# Substitutions in an antibody Fv directed at SecB

The target was the preprotein translocase subunit SecB from Bacteroidota.

Target sequence (residues cited without a prefix): MDKIGFTLDKINTEQFAIIESSFDDCNEEFGLEASLRFGVNSENKAVISFVKFQFEQNETPFLIIEASCEFTIDKNFWNNFSKKETIIIPKGFLAHLAMITTGTTRGILHSKTDNTKFNEFLLPTINISEMINEDGEFEK

Starting Fv (heavy chain H: and light chain L:, each numbered sequentially): VH: EVTLKESGPALVKPTQTLTLTCTFSGFSPNTILVRLGWIRQPPGKALEWLANIWNNDRKYYNPSLKNRLTISKDTSKNQVVLTMTNMDPVDTATYYCARQRILSIDVWGQGTMVTVSS VL: DIQMTQSPSSLSASVGDRVTITCLASEDINSLVAWYQQKPGKAPKLLIYAASRLQSGVPSRFSGSGSGTDYTLTISSLQPEDFATYYCQQQWYAQDTFGGGTKVEIK

Backbone model:
């Protein structure tokens, strides 16, 4: 089975914030919310994967990290994904890109909080394939 | 209710190693975001932070003293131990055990006075 | 290695006076400053955390403010029981740093 050819060409930190006014460290209960989104850059034959994590108390975030990874796709696979006015990317491939981006986001959070008291907040492993249920459809 | 109690020698000779034990109760040492630490205060002088140990066993030390300090915890005994090598008369101080959260030190022990002299 | 410069080192004031104590961090500490009161022979007591949040049971005459590198503890109307030494502490970095302390004497 042929693997889809791609290269990671760009990493961005989209958000990093600590909202101390929303944090009660006497409350040992907090949650983690994860969200994924994707974009395309047709001129560069690229898919952009965004991963955001929010640590929350009382449904209010106190630590936010979002990163993105831009992946240039091999032209043969890009052409196979391209339709007349849309680009359809298999959900399995999107999940693979999101897993890489999650690992990248984890590393960025660790680096941003290094040598601070917030360095104890680590991003867990998560099941990305359960978060992506259908192929991605993008205009242009 | 949370309590912290320091124990150890009141008198130490120069060059000896000081070992202080903090016995705590009323919370789990594995509670996330909770740290246990040591602060000292020479007579008439300012507070000086020494070390802490996190619930995940990460350890942080005062950079000026890190070569002399070792912190550890024994969760089966509810104890945190500080070891400080090569004691000198300038290390004469009250030593406090403390529970630290991210935003503050919320519980202090009563302190134990350690005198370093020959 | 972060420095916390606290000023003044001591002050004298009358009951009813407004007292201001400042703490200057050598780097941005994201409002993670705590303030402590210590009376002779006692362990310190927490007054203010996260720069401006008042600890439970602390009188409302105590307040904190500031951001970035500059932080202030204010006692709006000094009382006789406020004779003490006050310390700031940064809580952003994993290695804590205390200020040098401010001794408040009541005239």
């Amino acid at each position: 089975m042929d693997k889809i050819g791609f290269t990671l060409d760009k990493i961005n930190t989209e958000q990093f914030a600590i909202i101390e006014s929303s944090f009660d460290d006497c409350n040992e209960e907090f949650g983690l919310e994860a969200s994924l989104r994707f974009g395309v850059n047709s001129e560069n034959k690229a898919v952009i994967s965004f991963v955001k994590f929010q640590f929350e108390q009382n449904e209010t975030p106190f630590l936010i990290i979002e990163a993105s990874c831009e992946f240039t796709i091999d032209k043969n696979f890009w052409n196979n994904f391209s339709k007349k006015e849309t680009i359809i990317i298999p959900k399995g491939f999107l999940a693979h890109l999101a897993m890489i981006t999650t690992g990248t986001t984890r590393g960025i959070l660790h680096s941003k909080t290094d040598n601070t008291k917030f360095n104890e907040f680590l991003l867990p492993t998560i099941n990305i394939s359960e978060m992506i249920n259908e192929d991605g459809e993008f205009e242009k | 209710e949370v309590t912290l109690k320091e124990s150890g020698p009141a008198l130490v000779k120069p060059t000896q190693t000081l070992t202080l034990t903090c016995t705590f109760s009323g919370f789990s040492p594995n509670t996330i975001l909770v740290r246990l630490g040591w602060i000292r205060q020479p007579p008439g002088k300012a507070l000086e932070w020494l070390a802490n140990i996190w619930n995940n066993d990460r350890k942080y030390y005062n950079p000026s003293l890190k070569n002399r300090l070792t912190i550890s915890k024994d969760t089966s005994k509810n104890q945190v131990v500080l070891t400080m090598t090569n004691m000198d008369p300038v290390d004469t101080a009250t030593y406090y055990c403390a529970r630290q959260r991210i935003l503050s030190i919320d519980v202090w022990g009563q302190g134990t006075m350690v005198t370093v002299s020959s | 290695d972060i420095q916390m410069t606290q000023s003044p080192s001591s002050l004298s004031a009358s009951v009813g006076d407004r007292v201001t104590i400042t703490c200057l961090a050598s780097e941005d500490i994201n409002s993670l400053v705590a303030w402590y009161q210590q009376k002779p022979g006692k362990a310190p007591k927490l007054l203010i955390y996260a720069a401006s949040r008042l600890q439970s049971g602390v009188p409302s005459r105590f307040s904190g403010s500031g951001s970035g590198t500059d932080y202030t503890l204010t006692i709006s109307s000094l009382q006789p029981e406020d004779f003490a030494t006050y310390y700031c502490q940064q809580q952003w970095y994993a290695q804590d740093t205390f200020g040098g302390g401010t001794k408040v004497e009541i005239k």

All structures and binding changes described here were computed predictions, not measurements.

## 1. L:Ala94Val

Predicted binding to SecB under L:Ala94Val was preserved. In CDR-L3, valine kept alanine's backbone hydrogen bond to Asn115 and added packing against Asn115 and Thr116. Its neighbour L:Tyr93 gained contact with Thr116 but lost a backbone hydrogen bond to Lys117, and H:Trp54 lost contact with Asn119, so gains and losses may have cancelled. The starting design remained the baseline.

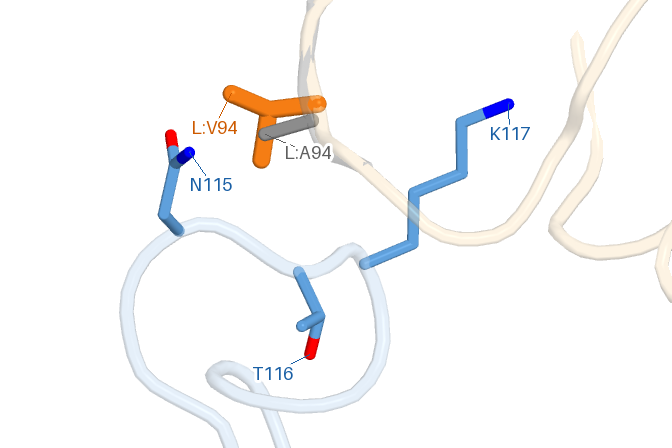
L:Ala94Val beside Asn115, Thr116 and Lys117, with the old side chain in gray, the new one in orange and target residues in blue. In every panel, a dashed line is a polar contact in that particular model; the discussion ignores those that don't recur across predictions.

## 2. H:Arg101Leu

H:Arg101Leu, when placed in the baseline, shifted modelled binding unfavorably. This CDR-H3 arginine had hydrogen-bonded to the backbone of Asp25 and rested against Asp25 and Cys26. Leucine, whose side chain cannot donate a hydrogen bond, kept only the packing with Asp25. The acidic target loop probably suited a long, positively charged donor better, and arginine was retained.

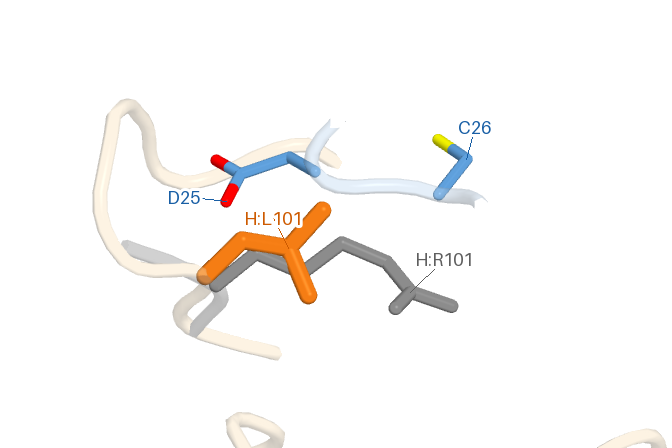
H:Arg101Leu with target residues Asp25 and Cys26.

## 3. L:Trp92Phe and L:Ala94Val

With L:Trp92Phe and L:Ala94Val together, predicted affinity increased. The smaller phenylalanine ring reproduced tryptophan's packing against Ile18, Thr116 and Phe118, and the backbone hydrogen bond to Lys117 persisted. Valine added contacts with Asn115, Thr116 and Lys117. Outside CDR-L3, L:Asn30 gained a hydrogen bond to the Ile18 backbone, while those from H:Arg35 to Lys117 and H:Asn55 to Glu120 disappeared.

Because valine alone had been neutral, the gain probably arose from phenylalanine or from the combination. Both substitutions entered the baseline.

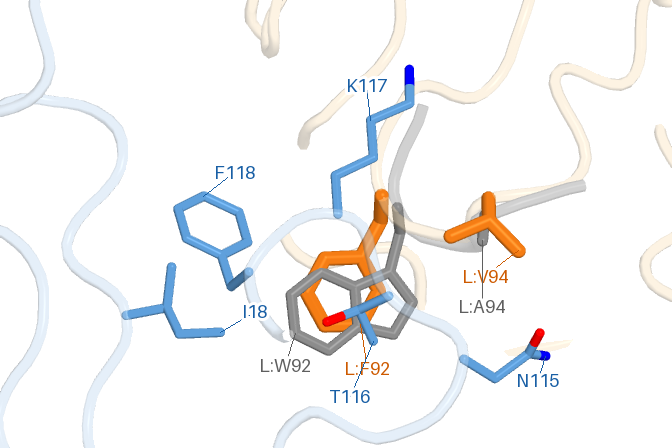
L:Trp92Phe and L:Ala94Val with target residues Ile18 and Asn115 to Phe118.

## 4. H:Asn55Asp

Computed binding under H:Asn55Asp was essentially preserved. The CDR-H2 asparagine had only grazed Glu120, and aspartate placed a negative charge near that carboxylate. H:Leu33 also lost contact with Phe23. Any repulsion was apparently tolerated, but the substitution was not adopted.

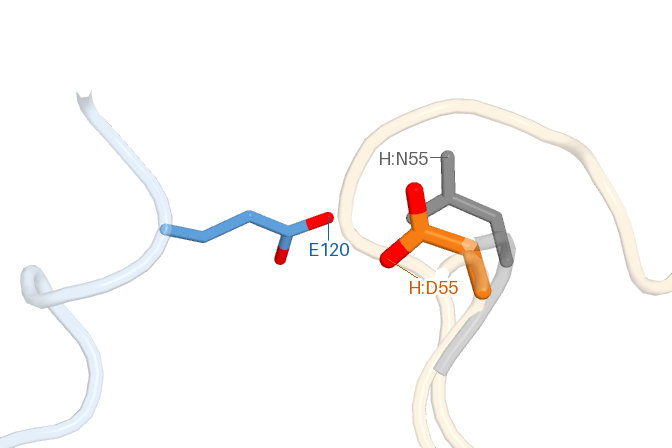
H:Asn55Asp beside target Glu120.

## 5. H:Ser104Asn

Introducing H:Ser104Asn left predicted binding about where it was. Serine and asparagine alike made only marginal contact with Asp25, suggesting that this CDR-H3 position contributed little with either polar side chain. The baseline was unchanged.

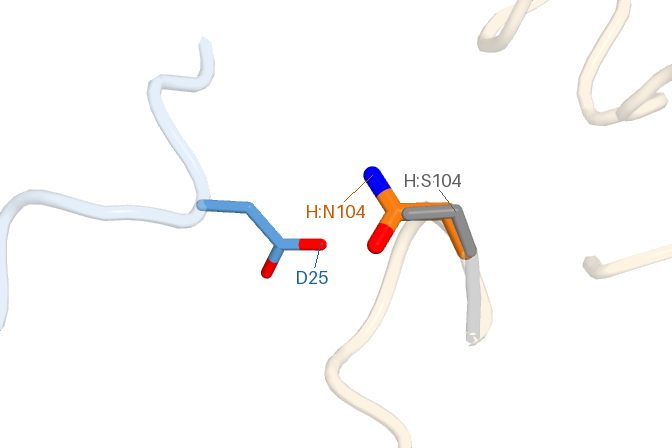
H:Ser104Asn near target Asp25.

## 6. H:Gln100Asp

The H:Gln100Asp variant's predicted affinity increased. Glutamine at this CDR-H3 position had no persistent contact with the target in the baseline, whereas aspartate formed a salt bridge with Lys117. H:Arg35 also recovered its hydrogen bond to that lysine's backbone. Lys117 already paired with L:Asp96, and a carboxylate from the heavy chain plausibly helped to hold its positive charge between the variable domains. This design became the baseline.

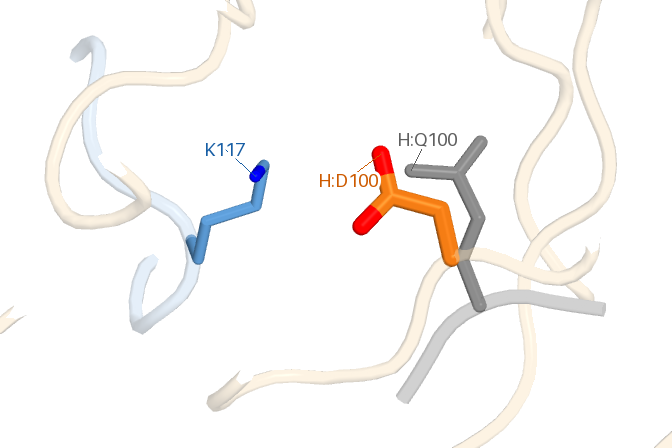
H:Gln100Asp with target Lys117.

## 7. H:Asn56Ser

Under H:Asn56Ser, modelled binding was preserved. Asparagine in CDR-H2 had scarcely reached Glu120, while serine hydrogen-bonded to it through both backbone and side chain. The contacts did not explain why these additions brought no benefit, and the baseline kept asparagine.

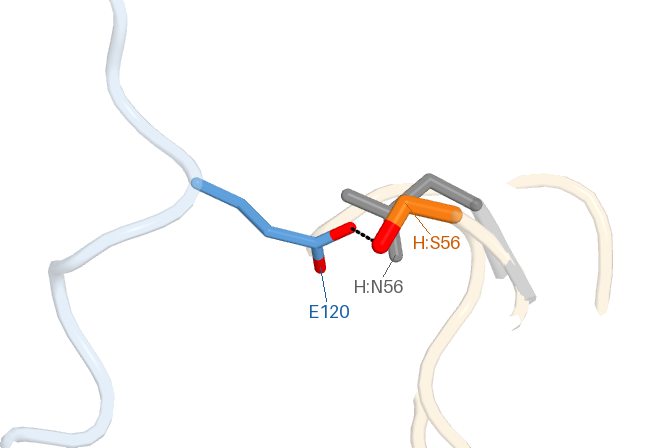
H:Asn56Ser beside target Glu120.

## 8. H:Arg58Asn and H:Arg101Met

H:Arg58Asn and H:Arg101Met, placed together in the baseline, caused a large unfavorable shift in predicted binding. H:Arg58 in CDR-H2 had hydrogen-bonded to Asn119, and H:Arg101 to the Asp25 backbone. The variant could not be positioned reliably on SecB, so its contacts were unknown. Removing positive charge opposite an acidic surface was a plausible cause, although the effects of the two substitutions could not be separated. Neither was kept.

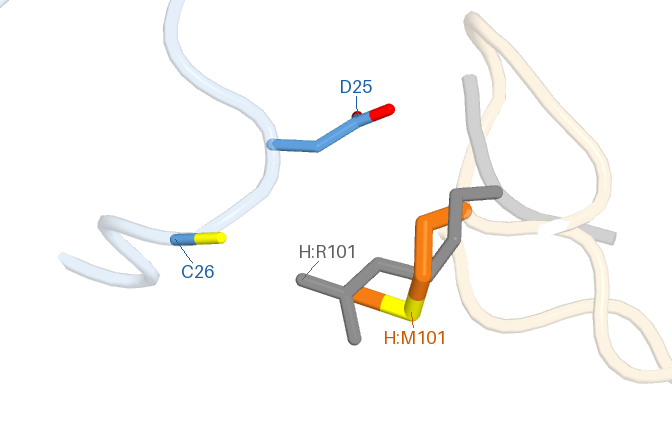
H:Arg101Met near target Asp25 and Cys26, with the variant superimposed on the baseline's pose.

## 9. L:Gln91Asn

The L:Gln91Asn variant's computed affinity decreased. The CDR-L3 glutamine had hydrogen-bonded to Lys117 through both side chain and backbone, and asparagine kept only the side-chain bond. Shortening the residue by a methylene probably made it harder to satisfy both geometries at once. Glutamine was retained.

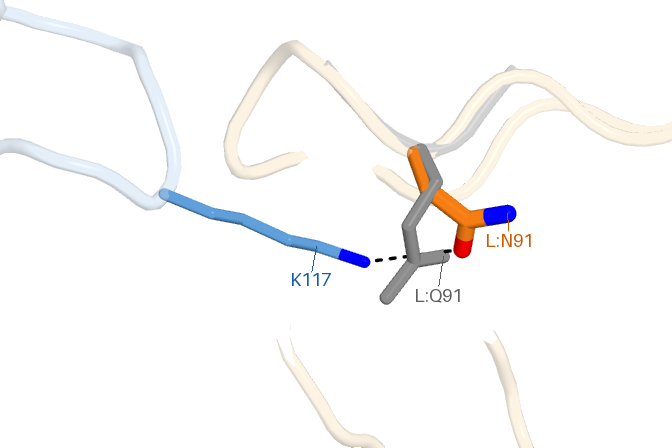
L:Gln91Asn with target Lys117.

## 10. H:Ile102Met

Predicted binding under H:Ile102Met was impaired. In CDR-H3, methionine kept isoleucine's packing against Phe23, Lys117 and Phe118 and its backbone hydrogen bond to Asp25, and also leaned against Asp25. H:Leu33 and L:Arg53 gained hydrogen bonds, but L:Gln91 lost its backbone bond to Lys117, as in the preceding design. That loss, or methionine's greater flexibility compared with branched isoleucine, may have outweighed the additions. The substitution was discarded.

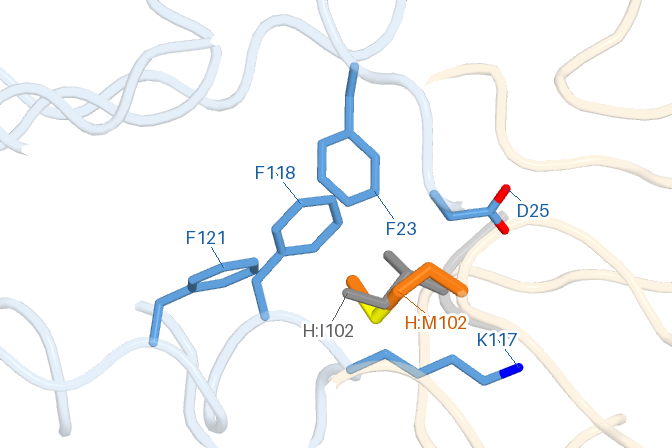
H:Ile102Met among target residues Phe23, Asp25, Lys117, Phe118 and Phe121.

## 11. H:Arg101Glu

Placing H:Arg101Glu in the baseline shifted modelled binding sharply for the worse. Arginine had lain against Asp25 and donated a hydrogen bond to its backbone, but no dependable arrangement of the complex emerged with glutamate. The reversed charge was presumably repelled by the loop bearing Asp24, Asp25 and Glu28, which would explain a greater cost than with neutral leucine. The baseline stood.

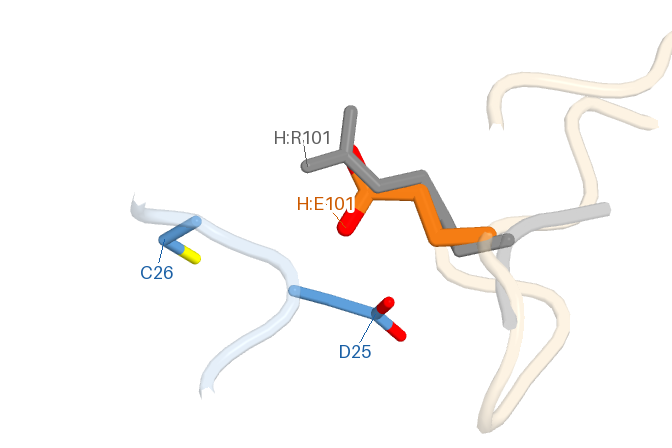
H:Arg101Glu near target Asp25 and Cys26, with the variant overlaid on the baseline's pose.

## 12. L:Leu32Val

The L:Leu32Val variant's predicted affinity was maintained. Leucine in CDR-L1 had touched Glu20 and Phe118, whereas the shorter valine reached only Glu20. L:Tyr93 regained its backbone hydrogen bond to Lys117, perhaps compensating. Leucine stayed in the baseline.

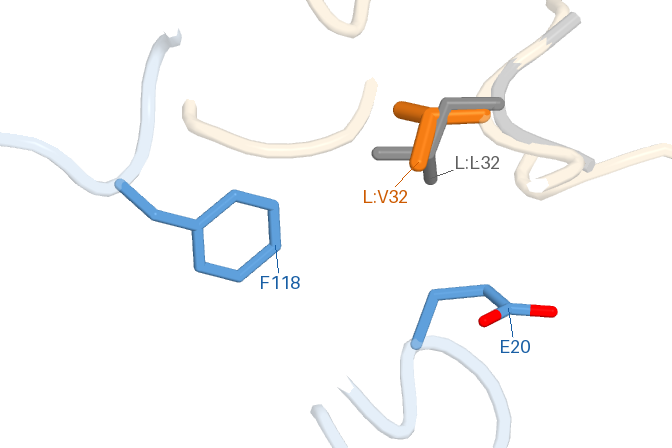
L:Leu32Val with target Glu20 and Phe118.

## 13. H:Asn55Ser

Computed binding under H:Asn55Ser was improved. Asparagine in the current baseline hydrogen-bonded to Glu120, and serine kept such a bond while adding one through its backbone. The adjacent H:Asn56 gained packing and a backbone hydrogen bond with the same glutamate, suggesting that the smaller side chain let CDR-H2 settle around it. In CDR-H1, H:Leu33 gained contact with Phe30 as H:Thr31 lost contact with Glu28. This design became the baseline.

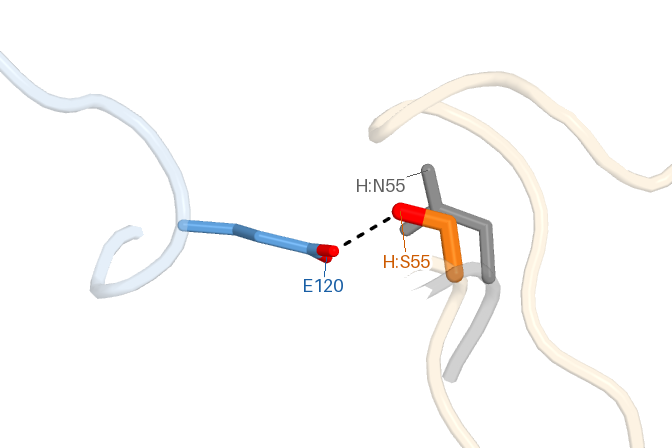
H:Asn55Ser beside target Glu120.

## 14. H:Arg101Leu

H:Arg101Leu, when placed in the updated baseline, again shifted predicted binding unfavorably. Here arginine formed a salt bridge with Asp25 in addition to bonding to its backbone and contacting Asp25 and Cys26. Leucine preserved only the packing with Asp25. The gains elsewhere had evidently not made arginine dispensable, and it was kept.

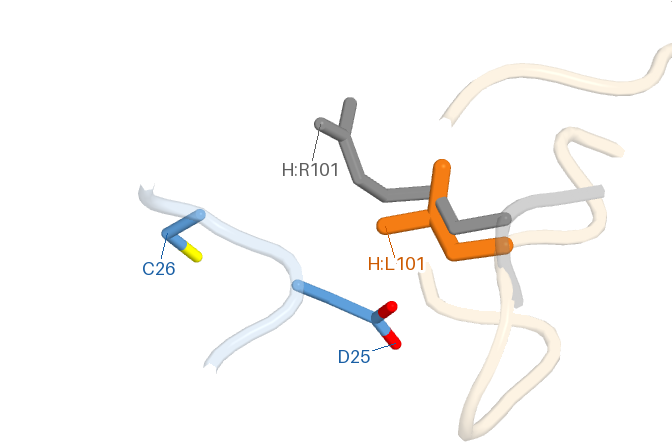
H:Arg101Leu alongside target Asp25 and Cys26.

## 15. H:Asp100Tyr and L:Asp96Lys

With H:Asp100Tyr and L:Asp96Lys, modelled affinity decreased greatly. Both aspartates had formed salt bridges with Lys117. Tyrosine made no lasting target contact, and the new CDR-L3 lysine brought a like charge close to Lys117. H:Arg101 also switched its salt bridge from Asp25 to Glu28, and H:Ile102 lost contact with Phe121. Dismantling the acidic site around Lys117 was the likely cause, though neither substitution was tested alone. Both were discarded.

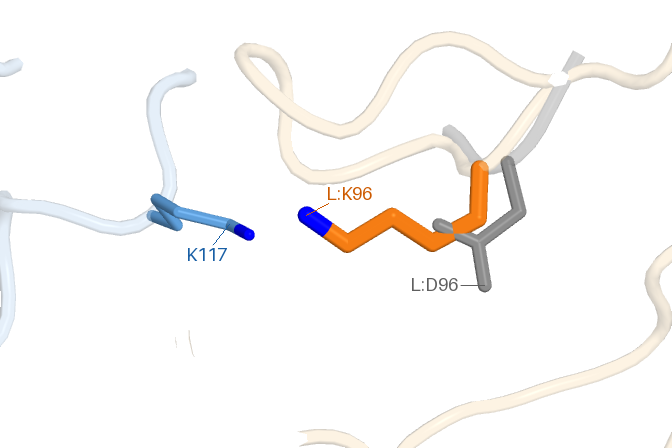
L:Asp96Lys with target Lys117.

## 16. H:Asp100Glu and H:Arg101Gly

Predicted binding under H:Asp100Glu and H:Arg101Gly was severely impaired. Glutamate preserved the salt bridge with Lys117, but glycine only brushed Asp25, giving up arginine's salt bridge, hydrogen bond and packing. Earlier results at H:Arg101 made glycine the likelier cause, perhaps also by loosening CDR-H3, although a cost from the longer glutamate could not be excluded. The baseline was retained.

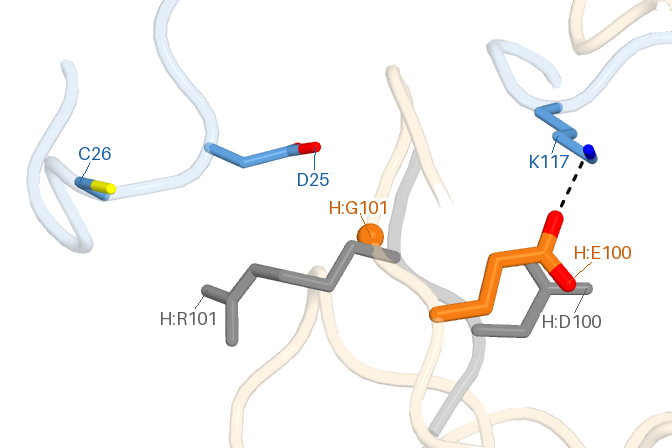
H:Asp100Glu and H:Arg101Gly with target Asp25, Cys26 and Lys117.

## The final design and the preferences of SecB

The best design overall was design 13, carrying L:Trp92Phe, L:Ala94Val, H:Gln100Asp and H:Asn55Ser. It was predicted to bind far better than the starting Fv, and its interface was modelled with confidence.

Final sequence: VH: EVTLKESGPALVKPTQTLTLTCTFSGFSPNTILVRLGWIRQPPGKALEWLANIWSNDRKYYNPSLKNRLTISKDTSKNQVVLTMTNMDPVDTATYYCARDRILSIDVWGQGTMVTVSS VL: DIQMTQSPSSLSASVGDRVTITCLASEDINSLVAWYQQKPGKAPKLLIYAASRLQSGVPSRFSGSGSGTDYTLTISSLQPEDFATYYCQQQFYVQDTFGGGTKVEIK

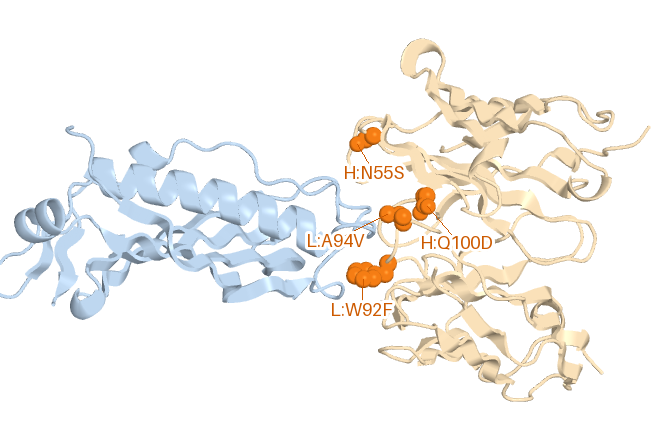
The final complex, with SecB in pale blue, the Fv in pale orange and the side chains that differ from the start as orange spheres.

The predictions favored an acidic, hydrogen-bonding site around target Lys117, built from H:Asp100, L:Asp96 and L:Gln91. Beside it, they favored L:Phe92 together with L:Val94, a pair that covered Ile18, Asn115, Thr116 and Phe118. The target's Asp25 loop called for the opposite charge, and H:Arg101 outperformed every replacement tried. Branched, hydrophobic H:Ile102 suited the aromatic patch of Phe23, Phe118 and Phe121, while Glu120 was best met by small, polar H:Ser55, alongside the salt bridge from H:Arg35.

The predictions argued against neutral or acidic replacements for H:Arg101, against dismantling the aspartate pair around Lys117, and against shortening L:Gln91 or exchanging H:Ile102 for methionine. Added contacts alone did not reliably help. The favored binder matched each part of the surface with complementary charge and kept its hydrogen bonds to Lys117 and Glu120 in place.